Design review of a minibinder against a Tumebacillus GRAM domain-containing protein

The target is a GRAM domain-containing protein from Tumebacillus, and the sequence used here may be a single domain of it.

Target sequence: MEDVLTSAGEQTLWSGLANRTQNAFRAVSGTLYLTNRKLSFVVHPFDSNVWGQNWSAELHEIKAVDLHPIDLKDLFGGGLRKRLRVEMVDGSVELFVVNHLERVIALLRQQIC

The site spans several strands and the neighbouring loops and helical segments, mixing hydrophobic side chains with polar and charged ones. The minibinder that faces it has 76 residues and three helices.

Starting binder sequence: NNLSIDEAMKLAIKSYKEFKKEAKKLRKKGFSTEEIKKYIQKKYLKEAKEKGQSLDILSLYANVLAIVLEVEEEEQ

Folding the sequences together gives this model.
Amino acid sequence: MEDVLTSAGEQTLWSGLANRTQNAFRAVSGTLYLTNRKLSFVVHPFDSNVWGQNWSAELHEIKAVDLHPIDLKDLFGGGLRKRLRVEMVDGSVELFVVNHLERVIALLRQQIC
Amino acid sequence: NNLSIDEAMKLAIKSYKEFKKEAKKLRKKGFSTEEIKKYIQKKYLKEAKEKGQSLDILSLYANVLAIVLEVEEEEQ
């Protein structure tokens, strides 16, 4: 038998509940997934009905990840918590509230380097 | 009435304290983070609709899961 076609398995390395900042006045709830190929935010069904949107990025599209400090300009957008800051190679920025933030940053940095 | 930035900040802080107190209570009863988030979101969305308060809806979405996650992390 010449070969068995297997898709290269996309494997979830970490997942966690997250709030994604949409603007200074809105954040939406979902689950953030880190795989061996991408970082994905899947909005919860309730939040989808109220303007929540999925988001994803291939790992090569991510330039850097950092801690974003408390930011009262985003008061209703999640700014009362320290957030995961995902800087894209195109210059755009995504912000997520996640627990165990330092561990998440370390794990992501391992994957994007 | 339109809310000033100061009034919106006071409302957000009040909502934050209220949601955190309720989340702690539910956490002690053994509910999961997702269960607490859903309960608080449903309760306060219903109240906001009854009062016609769009800022309460935004505050609800901005803070609920983030607050419940904070409560979870503090208990570890």

At the start, binder helix 1 lies against target Leu75, Phe76 and Leu80, while helix 2 reaches target Leu17, Phe46 and Asp47. Helix 3 crosses the strands and ends beside target Arg81, Asn99 and His100. All structures and binding outcomes here are predicted, and none is measured. Each trial makes one or more swaps in the parent sequence, meaning the best binder up to that point.

Trial 1. With A66F, L69M and E73K together, the binder is predicted to bind far more weakly than the parent sequence. In the parent, binder Ala66 and Leu69 make backbone hydrogen bonds to target Arg81 and Asn99 respectively, and binder Glu73 forms a salt bridge with that arginine. The variant has no reliable pose. Crowding by the phenylalanine and repulsion between lysine and arginine are both plausible, but no single swap can be blamed.

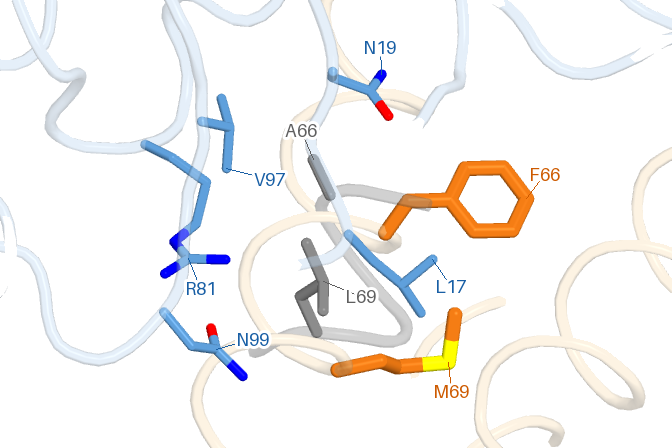
A66F and L69M, overlaid on the parent's pose near target Leu17, Asn19, Arg81, Val97 and Asn99, with old side chains gray, new ones orange and target residues blue. The close-ups each come from a single predicted structure, whose polar contacts are dashed; the text counts only contacts that most of the models share.

Trial 2. Applied alone, E73Y is predicted to be highly detrimental to binding. Besides pairing with target Arg81, binder Glu73 rests against target Asn99 and hydrogen-bonds to the backbone of target His100. With tyrosine there, the binder cannot be placed with confidence. A bulky, neutral ring is probably a poor substitute for a carboxylate in this polar corner.

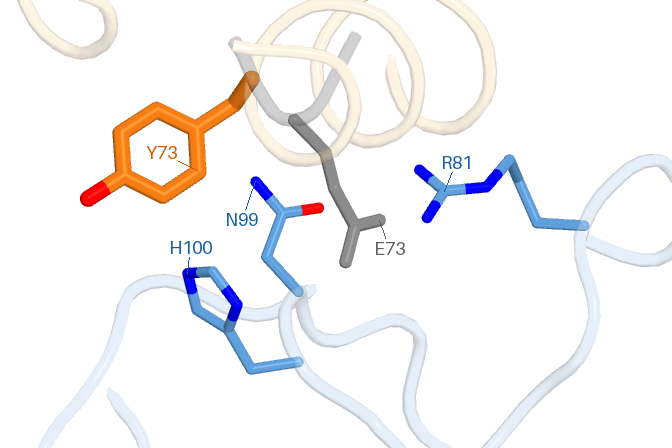
E73Y, overlaid on the parent's pose beside target Arg81, Asn99 and His100.

Trial 3. The Q41N, E70W and E73D variant loses much of its predicted affinity. In the parent, binder Gln41 touches target Phe46, and binder Glu70 and Glu73 both meet target Arg81. No dependable pose emerges for the variant. Keeping a negative charge at binder position 73 is therefore not enough in this combination, although the shorter reach of aspartate cannot be separated from the other swaps.

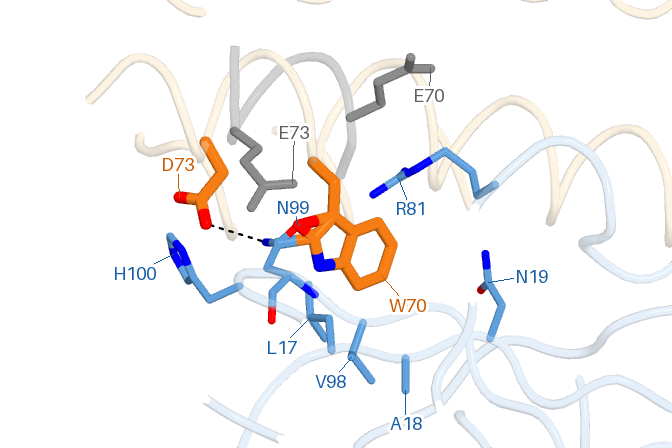
E70W and E73D, with target residues including Asn19, Arg81, Asn99 and His100.

Trial 4. With I13L, the binder is predicted to bind more strongly than the parent sequence. Neither side chain holds a steady target contact from this helix 1 position, and elsewhere binder Glu34 loses touch with target Leu17, so the contacts do not explain the gain. Leucine generally suits a helix better than beta-branched isoleucine, which may help the fold. I13L is carried forward.

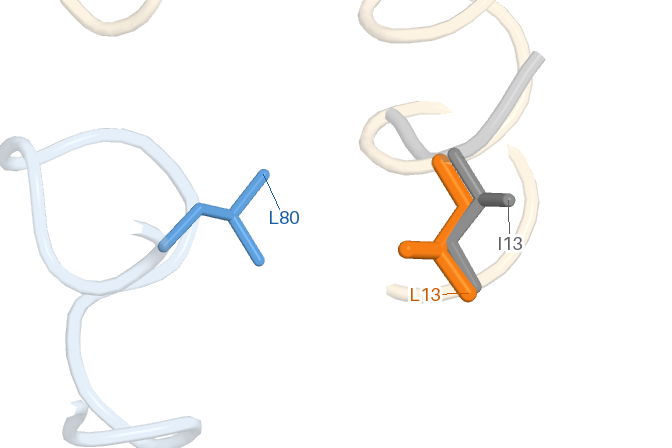
I13L, shown with target Leu80.

Trial 5. Applied to the new parent sequence, E72D is predicted to be roughly neutral for binding. Binder residue 72 only grazes target Asn99 in both designs, which may be why a shorter acid is tolerated. Elsewhere, binder Asp56 gains a salt bridge with target Arg26 and binder Leu58 meets target Val28 and Trp51, while helix 2 gives up contacts with target Leu17, His44 and Asp47. The swap is not kept.

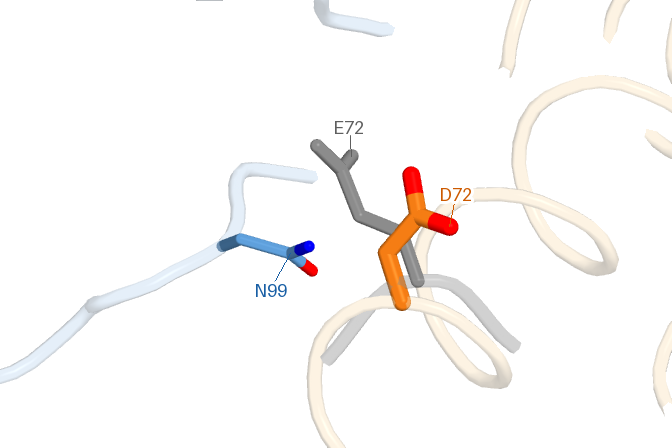
E72D, shown with target Asn99.

Trial 6. The L45K, A62L and L69K variant suffers a large loss of predicted affinity. In the parent, binder Leu45 lies against target Phe46, binder Leu69 against target Leu17 and Asn99, and binder Ala62 against target Phe76, close enough to the strands for a backbone hydrogen bond to target Asn19. The variant finds no convincing pose. The lysines may put charge into hydrophobic contacts and the leucine may overfill a tight space, but their shares are unknown.

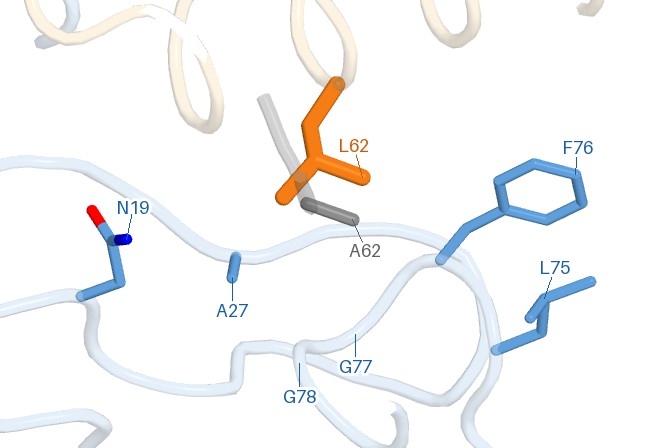
A62L, with target residues including Asn19, Ala27, Leu75 and Phe76.

Trial 7. With E73A, the binder is expected to bind far more weakly than the parent sequence. Alanine cannot make the glutamate's salt bridge to target Arg81 or its hydrogen bond to the backbone of target His100, and no trustworthy pose remains. Since a small, helix-friendly residue fails as tyrosine does, the likely cause is the loss of the glutamate's own interactions.

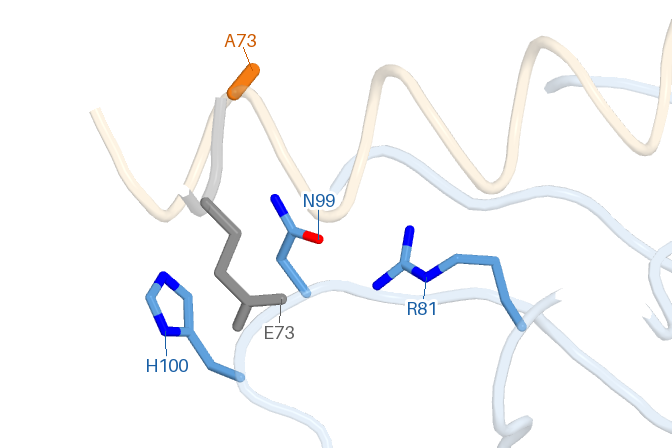
E73A, overlaid on the parent's pose beside target Arg81, Asn99 and His100.

Trial 8. In the loop before helix 3, L55I is predicted to be beneficial for binding. Binder Leu55 only brushes target Phe76, whereas isoleucine settles against the ring. Binder Asp56 also pairs with target Arg26 and binder Leu58 gains target Val28 and Phe46, while helix 2 loses contacts with target Leu17, His44 and Asp47. Much the same rearrangement brings no gain in trial 5, so the closer fit of isoleucine may be what helps. L55I is carried forward.

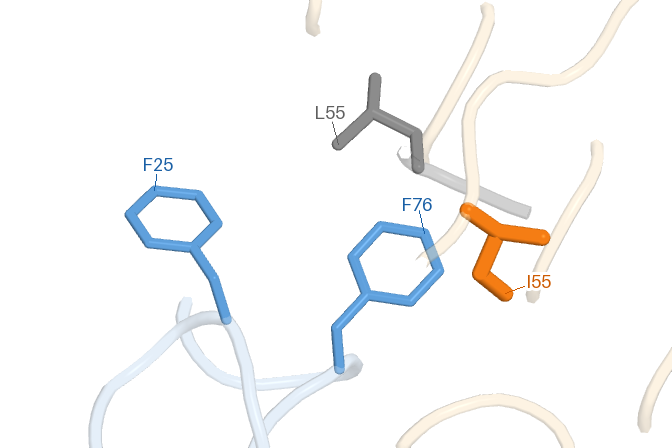
L55I, shown with target Phe25 and Phe76.

Trial 9. The Y16K variant loses a great deal of computed affinity. Binder Tyr16, in helix 1, leans on target Leu80, and the lysine variant cannot be positioned reliably. An aromatic ring offers leucine a broad nonpolar face that a flexible, charged side chain probably cannot supply.

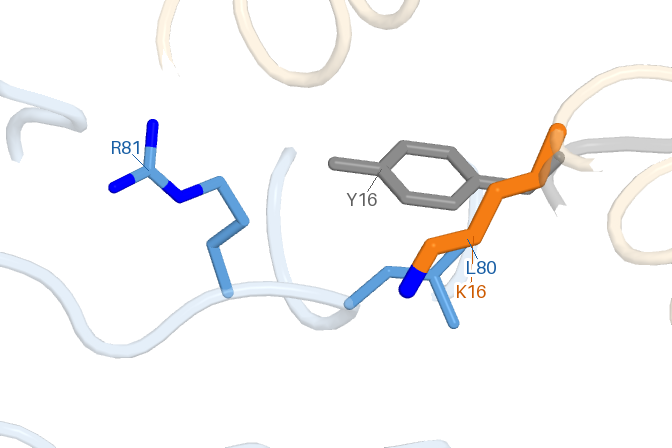
Y16K, shown with target Leu80 and Arg81.

Trial 10. With I57A, the binder is predicted to bind far more weakly than the parent sequence. Binder Ile57 sits against target Phe46, whereas alanine makes no lasting contact and the pose shifts. Binder Asp56 loses target Arg26 and binder Leu58 loses target Val28 and Phe46, while contacts form with target Leu17, Asp47 and Leu75. In this parent, the isoleucine appears to hold the start of helix 3 in place.

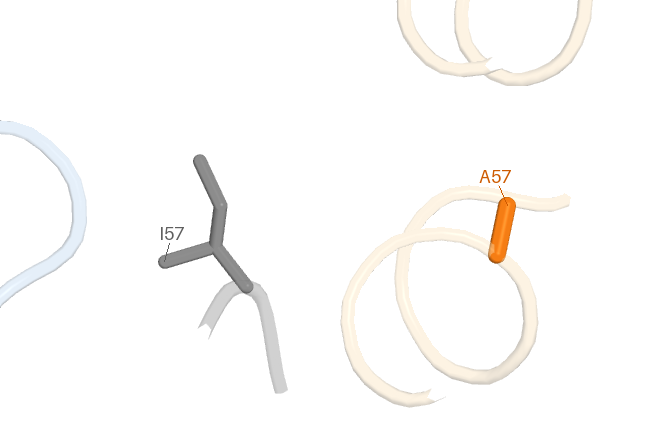
I57A, with the parent overlaid on the variant's pose and no target residue near enough to draw.

Trial 11. Applied together, K37S, L58V and N63F are predicted to benefit binding. Binder Asn63 only skims target Leu75, Phe76 and Leu80, while phenylalanine packs against target Leu80, a plausible match for this hydrophobic patch. Binder Val58 keeps the leucine's contacts with target Val28 and Trp51 and trades target Phe46 for Arg26. Binder residue 37 has no steady contact before or after. Elsewhere, binder Ile57 meets target Trp51 and helix 2 regains target Leu17, while binder Ile55 leaves target Phe76 and binder Ser59 loses its hydrogen bonds to the target backbone. No swap can take the credit alone, and all three are carried forward.

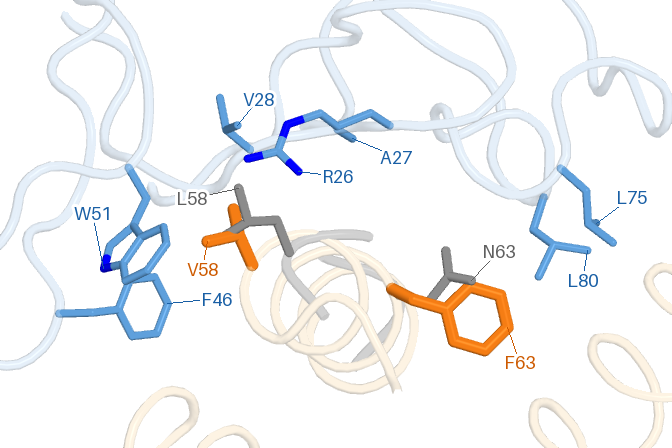
L58V and N63F, with target residues including Arg26, Val28, Phe46, Trp51 and Leu80.

Trial 12. The M9L, E18K and I57A variant roughly keeps its predicted affinity. Binder Met9 touches target Leu72 and Leu75, while leucine reaches only the former. Binder residue 18 stays out of contact, and binder Ala57 gives up target Trp51. Binder Phe63 gains target Phe76 as binder Tyr16 loses target Leu80. The heavy cost of I57A in trial 10 does not recur, perhaps because of the changed parent or the accompanying swaps. The parent sequence stands.

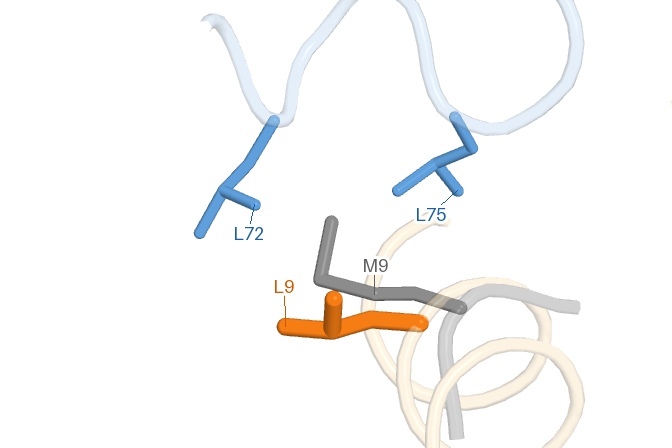
M9L, shown with target Leu72 and Leu75.

Trial 13. With M9L, S32T and T33K, the binder is predicted to bind more weakly than the parent sequence. Binder Leu9 retains only target Leu75 this time, and binder residue 32 has no steady contact in either form. Binder Thr33 rests on target Leu17, which lysine scarcely reaches. Binder Glu34, Ile57 and Tyr61 also lose target Leu17, Trp51 and Ser29 respectively, although binder Leu13 gains target Leu72. Looser packing may explain the decline, but the swap responsible is not isolated.

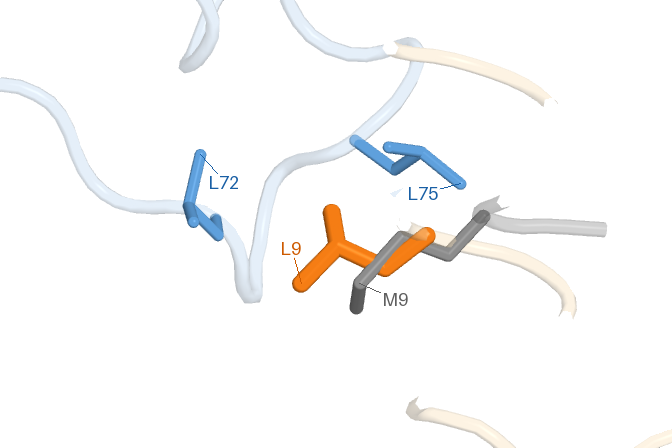
M9L, with target Leu72 and Leu75 alongside.

Trial 14. As a set, M9R, I57Q and E70D are predicted to be detrimental to binding. Binder Arg9 leaves target Leu72 and Leu75 to lie along target Lys73 and hydrogen-bond to its backbone. Binder Gln57 loses target Trp51 and only brushes target Phe46 and Asp47. Binder Asp70 stays against target Arg81 and adds a salt bridge to it. The new polar contacts apparently do not repay the lost hydrophobic ones, though each swap's effect is unknown.

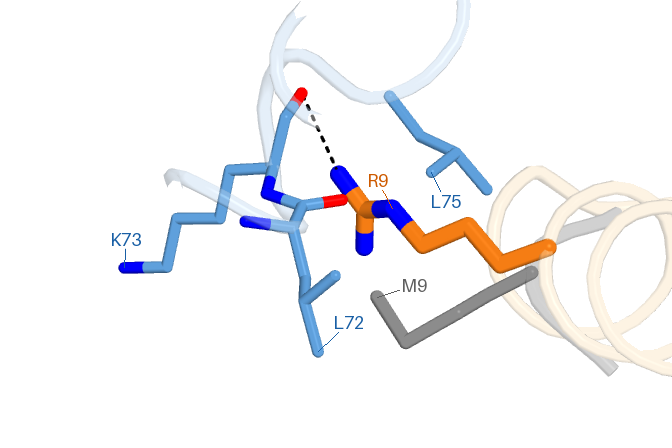
M9R, shown with target Leu72, Lys73 and Leu75.

Trial 15. The Q53L variant loses predicted affinity. This binder loop position has no steady target contact with either side chain. Elsewhere, binder Thr33 and Ile57 lose their packing with target Leu17 and Trp51, while hydrogen bonds appear to target Asn99 and the backbone of target Phe25. The effect seems indirect, and the contacts leave its cause unclear.

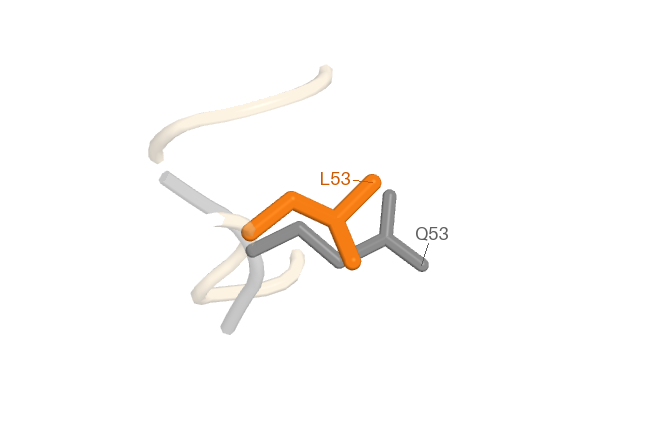
Q53L, with no target residue near enough to draw.

Trial 16. With M9L alone, the binder is predicted to bind more weakly than the parent sequence. Leucine still touches target Leu72 and Leu75, but binder Ala12 loses target Phe76, while binder Ser59 gains a hydrogen bond to the backbone of target Phe25. Flexible, unbranched methionine may seat helix 1 better. This could contribute to the result of trial 13, although trial 12 suggests that other swaps can offset the cost.

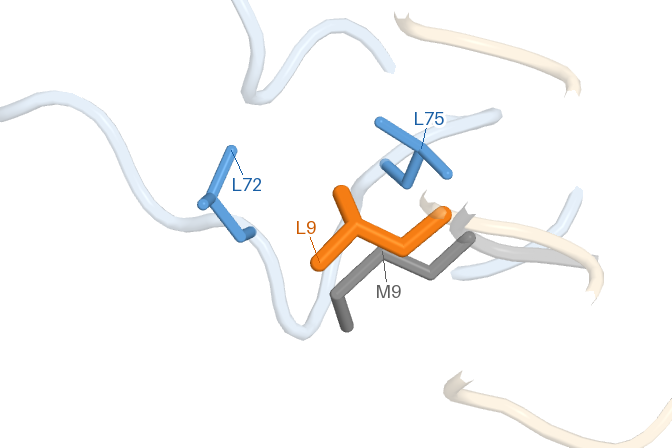
M9L, drawn with target Leu72 and Leu75.

Trial 17. Applied alone to the current parent sequence, I57A is predicted to be about neutral for binding. The contact between binder Ile57 and target Trp51 disappears, and no other contact changes. This parent differs from that of trial 10 only by K37S, L58V and N63F, so those swaps together appear to make the pose less dependent on the isoleucine. The swap is not kept.

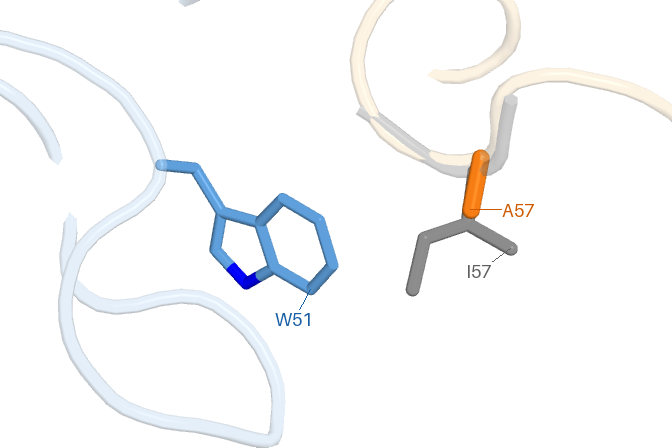
I57A, shown with target Trp51.

The best design overall is the one from trial 11, carrying I13L, K37S, L55I, L58V and N63F. It is predicted to bind far better than the starting binder, and its interface is modelled with confidence.

Final binder sequence: NNLSIDEAMKLALKSYKEFKKEAKKLRKKGFSTEEISKYIQKKYLKEAKEKGQSIDIVSLYAFVLAIVLEVEEEEQ

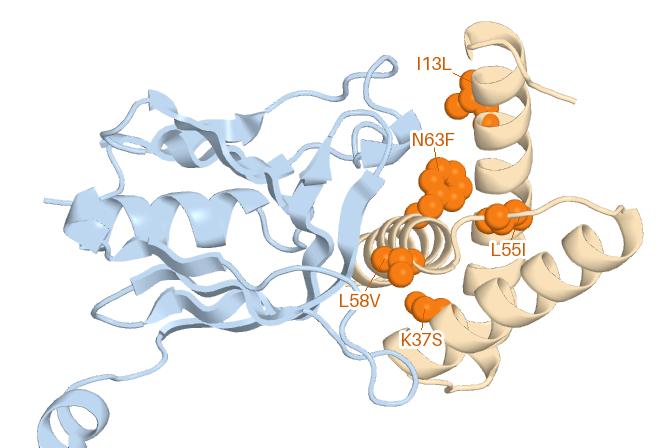
The whole final complex, with the target pale blue, the binder pale orange and the side chains that differ from the start as orange spheres.

The predictions favor a binder that combines a polar anchor with broad hydrophobic packing. The anchor is glutamate at binder position 73, facing target Arg81, Asn99 and His100, where neither alanine nor tyrosine serves. Against the patch formed by target Leu72, Leu75, Phe76 and Leu80, they favor methionine at binder position 9 and tyrosine over lysine at 16, alongside the untested binder Ala8 and Ala12. Binder Phe63 joins this patch and binder Val58 covers target Val28 and Trp51, though both are supported only as part of a combination. Leucine at binder position 13 and isoleucine at 55 each improve predicted binding when introduced, yet neither holds a steady target contact in the final model.

Along the rest of the interface, the favored design pairs binder Asp56 with target Arg26, keeps small residues at binder positions 62 and 66, and sets binder Leu69 against target Leu17. Bulk at 62 or 66 and lysine at 45 or 69 are best avoided, on evidence from combined swaps only, and leucine at loop position 53 is disfavored on its own. Binder Ile57 is needed in one parent and dispensable in another, so its predicted value should be checked again whenever nearby residues change.